# Mutating a minibinder against a Halieaceae hydrogenase expression/formation protein

The target is a hydrogenase expression/formation protein from Halieaceae.

Target sequence: MIELEESMAEESVAITDMLGCGLLQLAADDDIDTISRAEGFKVLFFSGGKSRRSDAHDVAVALREILKDYRGRVRALLVPGDDNPELSARYRVLATPSLVLLKDDAILEVIPRVRDWADYAGAFQRYLGKPGVAGTETN

Starting binder: GVRIDKTRRLGGHLAIFFRSENNDEAAIRRAAEESARELERRGWVAMILPPQELPRRLSIVLLIRRRQ

Modelled complex:
Amino acid sequence: MIELEESMAEESVAITDMLGCGLLQLAADDDIDTISRAEGFKVLFFSGGKSRRSDAHDVAVALREILKDYRGRVRALLVPGDDNPELSARYRVLATPSLVLLKDDAILEVIPRVRDWADYAGAFQRYLGKPGVAGTETN
Amino acid sequence: GVRIDKTRRLGGHLAIFFRSENNDEAAIRRAAEESARELERRGWVAMILPPQELPRRLSIVLLIRRRQ
Repeated sequence: MIELEESMAEESVAITDMLGCGLLQLAADDDIDTISRAEGFKVLFFSGGKSRRSDAHDVAVALREILKDYRGRVRALLVPGDDNPELSARYRVLATPSLVLLKDDAILEVIPRVRDWADYAGAFQRYLGKPGVAGTETN
Repeated sequence: GVRIDKTRRLGGHLAIFFRSENNDEAAIRRAAEESARELERRGWVAMILPPQELPRRLSIVLLIRRRQ
């Protein structure tokens, strides 16, 4: 059908790598709210459409390294494309790519556009503390 | 049995969600694997994503694209 032809453009290799190893999850649209409101720290990655592919890749590269540093402490979901305005409005996403940081059922911060590594690392450290794998404490 | 619950575009990929009424993971995985093999024979690149925690159901996602 027509939709397969439109979906033939390549996705970021960083995004597909994270999906393949489980660092980033892809859920059905009607499960996104349920997962995003669950207990714990979550990150929604609004990657945007085709015109944002390069910027989304840059964010994905940074996110991949952050998620490795916080393994087991963060659940990350991909919200692909730019065709879900209800979700974007619900999570205060005005530009893509964006990261939405959540704790339990509250939005902590929306980080729009590509940022420097230090900005991402600083945001995660502000809410989660020092990097480290789940079940490990560091002083 | 096993059914395709939804499909979704993901940039240059299509994501196919498999699930079953009784959350039979082995049956869901088998169906996704069989579909992946058939799609690969037909010129698609296919990847089965790791299962994810869902509130009341299990689904397995098959991510496909046309071979470049």

All structures and binding outcomes here are computed, not measured.

1. The first variant adds K6E, L10V and A15T to the starting design, our initial baseline, and predicted binding is weaker. It has no reliable modelled placement, so its contacts are unknown. Binder K6 had formed a salt bridge with target D30, which glutamate would probably repel, while valine shortens a side chain that rested on target L78 and P80.

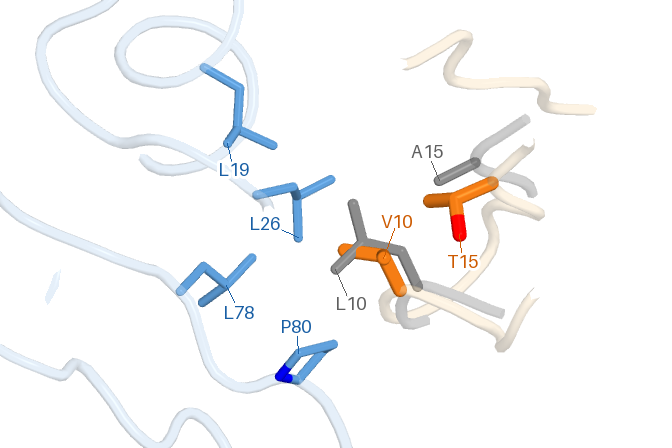
Binder mutations L10V and A15T near target L19, L26, L78 and P80, with old side chains gray, new ones orange and target residues blue. Dashes in these pictures mark polar contacts in a single prediction; the description keeps to bonds found in a majority of the models.

2. A15R and P50M are expected to hurt badly, and again the binder finds no dependable position. Binder A15 only grazed target L26, while P50 lay against target G20 and G22. A long, charged arginine may fit poorly beside leucine, and methionine lacks proline's ability to stiffen a loop.

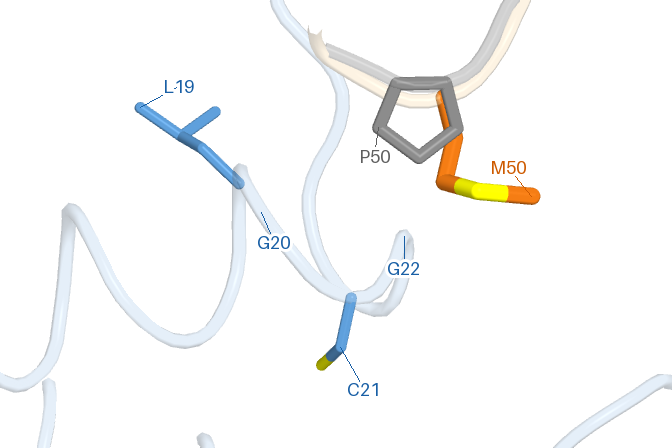
P50M beside target L19 through G22.

3. With L39Y and W44Y, the modelled interface improves greatly. Neither old residue held a steady contact. Now binder Y39 lies against target M1 and I2 and hydrogen bonds to the I2 backbone, while Y44 meets target L4 and bonds to its backbone. Tyrosine combines a ring with a hydroxyl, which seems to suit the target's N-terminal loop. This variant becomes the baseline.

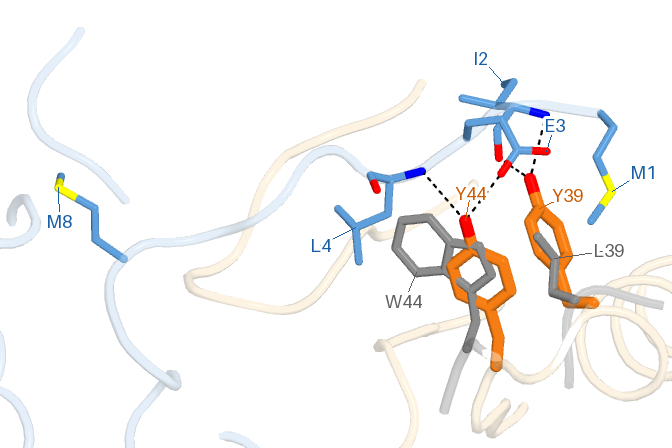
L39Y and W44Y with target M1 through L4 and M8.

4. R8H with R42Y is predicted to impair binding. Binder R8 had salt bridges to target D29 and D83 and held target P80 through packing and a backbone hydrogen bond; histidine merely brushes D29. Binder Y42 still touches target M1 but gives up the salt bridge to target E3. Neither loss is offset by new contacts at that position.

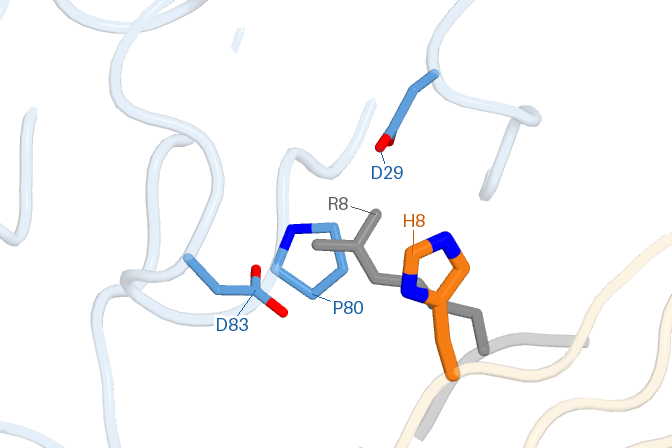
R8H near target D29, P80 and D83.

5. R8K and P55G leave predicted binding about the same, so the baseline stays. Binder K8 keeps the salt bridge to target D29 and the packing against P80, though not the link to D83. Binder G55 lets go of target T34. These lost contacts appear dispensable here.

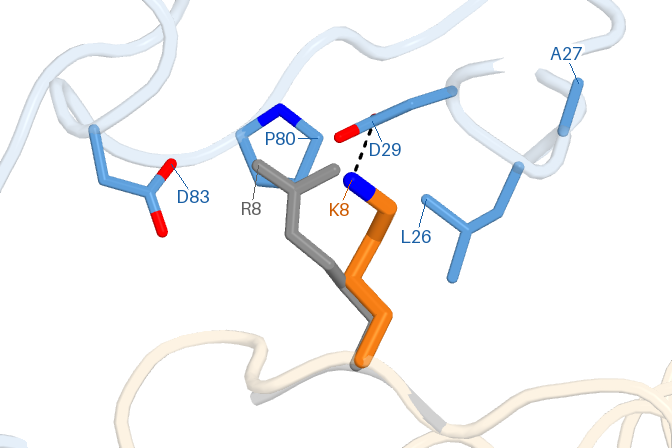
R8K among target L26, A27, D29, P80 and D83.

6. The variant carrying F17W and Y44W is less likely to bind, by the model. Binder W17 covers target L26, A27 and A28 just as phenylalanine did, but W44 loses tyrosine's hold on target L4. That makes position 44 the likelier cause, although binder R8 also loses contacts.

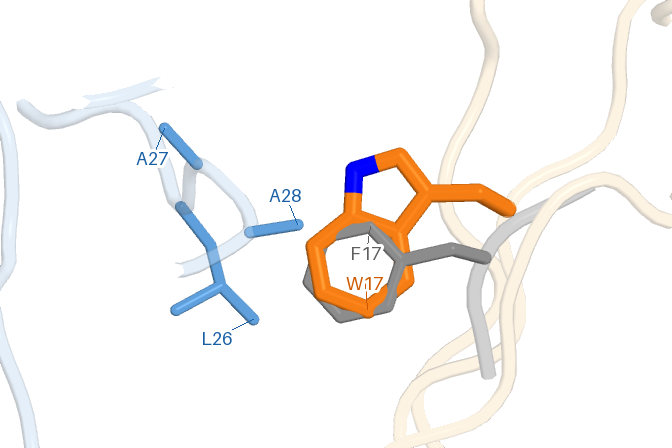
F17W over target L26, A27 and A28.

7. Combining Y39L, Y44W and L49I makes predicted binding much weaker, with no trustworthy bound arrangement. This removes both tyrosines that gripped the target's N-terminus. It also changes the shape of binder residue 49, which sat against target L19, so the causes cannot be separated.

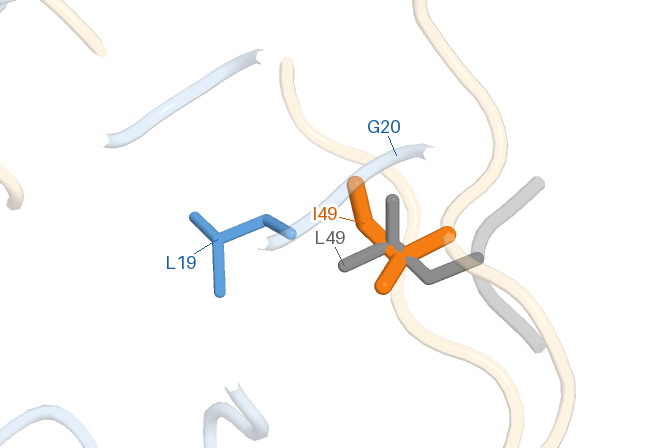
L49I next to target L19 and G20.

8. Under R8T, M47E and P55A, the modelled interface deteriorates. Binder T8 only skims target L26, P80 and D83, probably for lack of reach. Binder E47 has less contact with target G20 than methionine had, and adds negative charge near an acidic protein. Binder A55 keeps its contact with target T34.

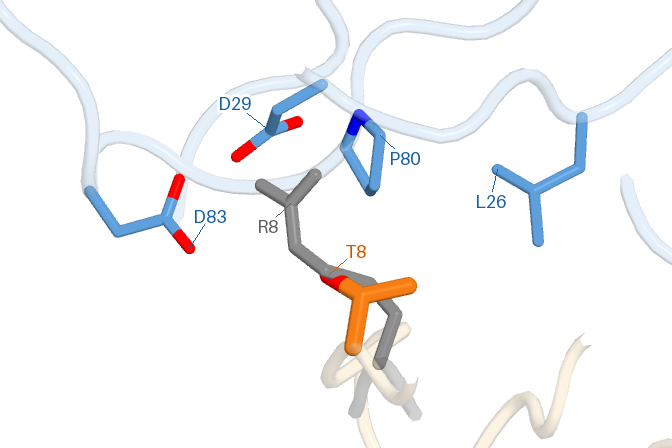
R8T with target L26, D29, P80 and D83.

9. R9P, H13F and P55A are predicted to impair binding severely. Binder F13 sits more firmly on target E11 and T16 than histidine did, and A55 still meets target T34. However, binder P9 loses arginine's contact with target L4. Proline also lacks a backbone NH and may distort this strand, making it the main suspect.

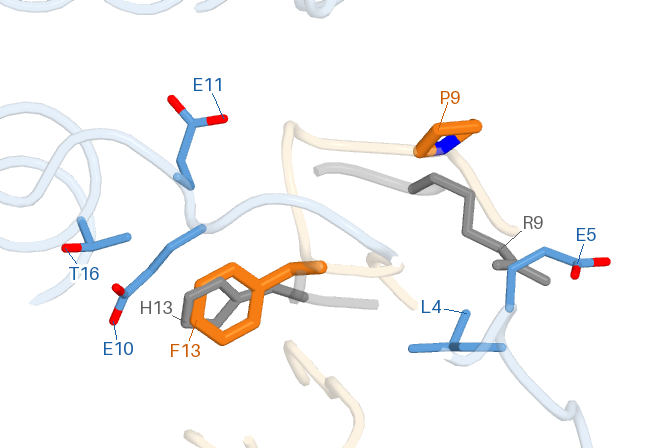
H13F and R9P near target L4, E5, E10, E11 and T16.

10. After R8S, Y44Q and L49V, the binder is far less likely to bind, by the model, and cannot be placed with confidence. All three side chains shrink, at positions that had touched target P80, L4 and L19 respectively. Too little surface may remain to anchor the binder.

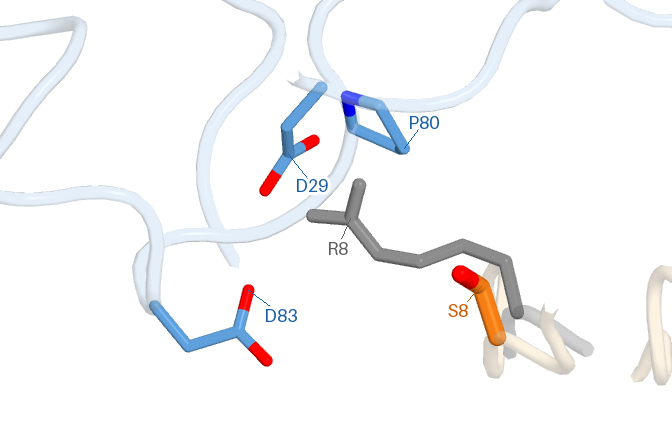
R8S near target D29, P80 and D83.

11. M47L, P50G and Q68M are expected to hurt considerably. Binder L47 hardly reaches target G20, G50 abandons it, and M68 loses a faint contact with target E10. Binder K6, R8 and R9 also shed contacts, suggesting that a looser loop may shift the whole binder.

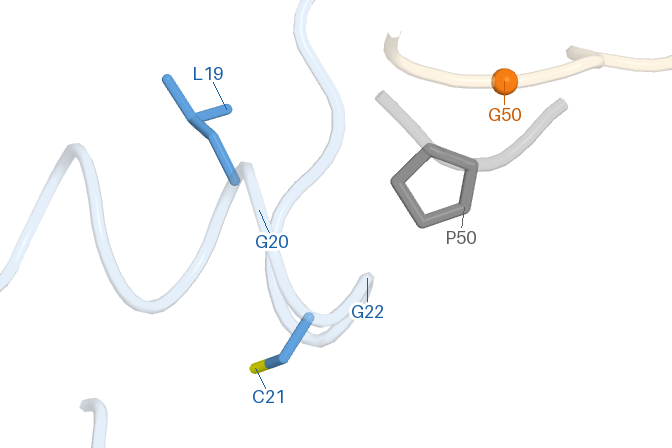
P50G alongside target L19 through G22.

12. With R8M, H13Y and S59Y, predicted binding is stronger. Binder M8 gives up arginine's salt bridges and instead lies against target L26 and P80, so a long nonpolar side chain can evidently serve here. Binder Y13 settles onto target E11 and T16, which histidine only brushed, and Y59 lightly touches target D31. No mutation can be credited alone, and all three enter the baseline.

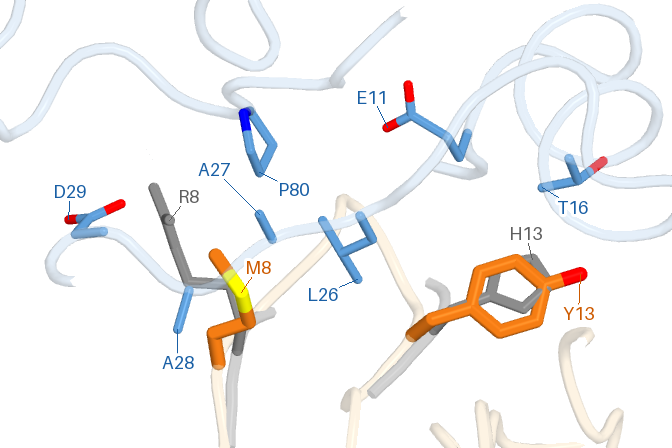
R8M and H13Y with target E11, T16, L26 through D29 and P80.

13. G12N together with F17W is expected to help. Binder N12 keeps glycine's backbone hydrogen bond with target A9, adds side-chain contact with A9 and E10, and bonds to the backbone of target E11. Binder W17 covers the same target residues, L26 to A28, as before. The new contacts point to asparagine, though it is not tested alone. Both mutations are carried forward.

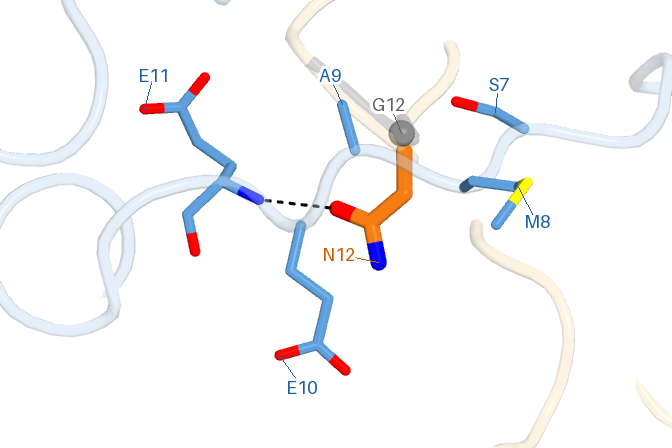
G12N beside target S7 through E11.

14. The modelled interface deteriorates with K6D and L14I. Binder I14 touches target L4 as well as I2, but D6 loses lysine's contact with target A28 and its salt bridges to D30 and D31. As with K6E, an acid facing this acidic patch is a plausible cause.

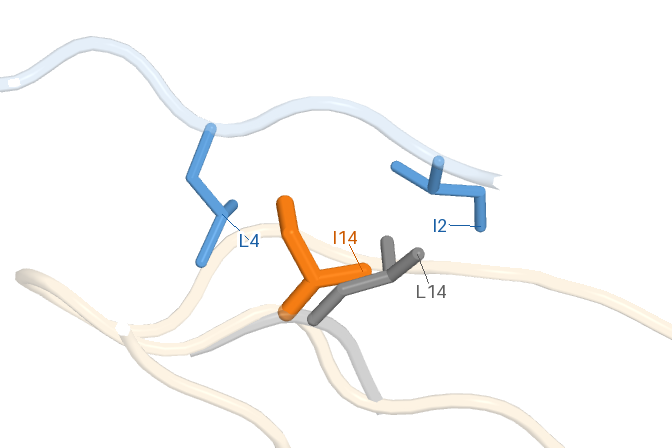
L14I near target I2 and L4.

15. A15L and E53T make predicted binding much weaker. Binder L15 gains firmer contact with target L26, and T53 keeps the backbone hydrogen bond to target R75, so the local contacts do not explain the drop. Elsewhere, binder K6 loses its salt bridges and P55 leaves target T34, perhaps because the larger residue 15 displaces the binder.

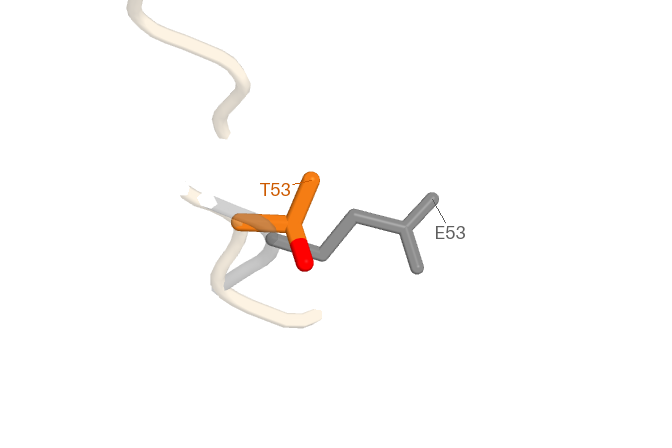
E53T, with no target residue close enough to be drawn.

16. L10F, Y39W and Q52T are predicted to impair binding. Binder F10 keeps leucine's contacts and adds target L19, but W39 loses its hold on target M1 and I2. Binder T52 only grazes target Q25 and R75, without glutamine's hydrogen bond to the target L26 backbone. These losses probably outweigh the added packing.

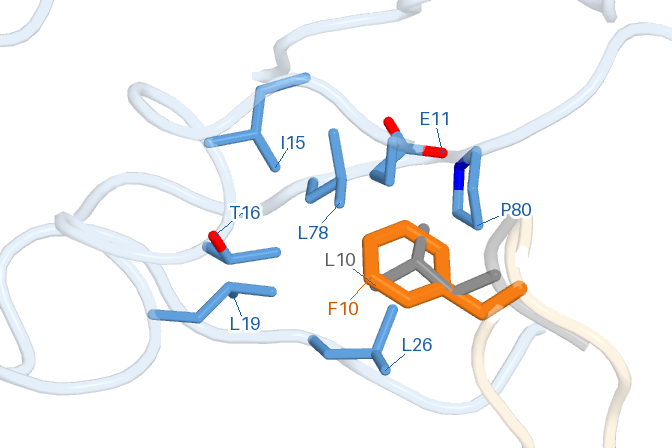
L10F among target E11, I15, T16, L19, L26, L78 and P80.

The best design is variant 13, which carries R8M, G12N, H13Y, F17W, L39Y, W44Y and S59Y. Its interface is confidently modelled, and predicted binding is much stronger than at the start.

Final binder: GVRIDKTMRLGNYLAIWFRSENNDEAAIRRAAEESAREYERRGYVAMILPPQELPRRLYIVLLIRRRQ

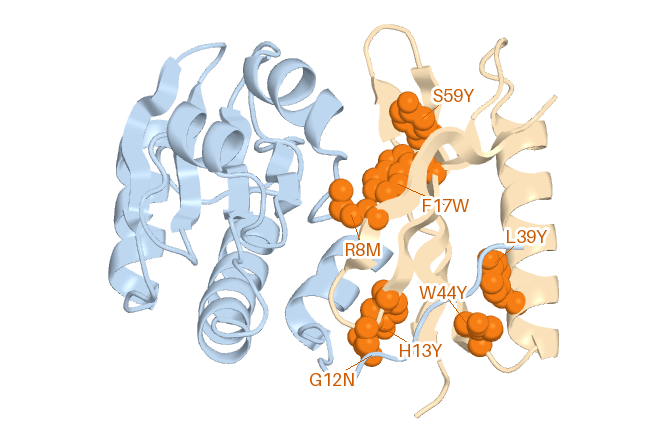
The final complex, with the target pale blue, the binder pale orange and side chains that differ from the start as orange spheres.

For this target, the predictions favor tyrosines at binder positions 39 and 44, which grip the target's M1 to L4 loop through packing and hydrogen bonds to its backbone. They favor asparagine at 12 and tyrosine at 13 along target A9 to E11 and T16. Around target L26 to A28, L78 and P80, the preferred design offers nonpolar surface: methionine at 8, leucine at 10 and an aromatic ring at 17. It also keeps binder K6 facing target D30 and D31, P50 against target G20 and G22, and Q52 reaching the target L26 backbone.

The predictions discourage acids at binder position 6, short side chains at 8, proline at 9, anything larger than alanine at 15, tryptophan at 39 or 44, and replacing L49 or P50. Because the mutations came in groups, these preferences are inferences from combinations.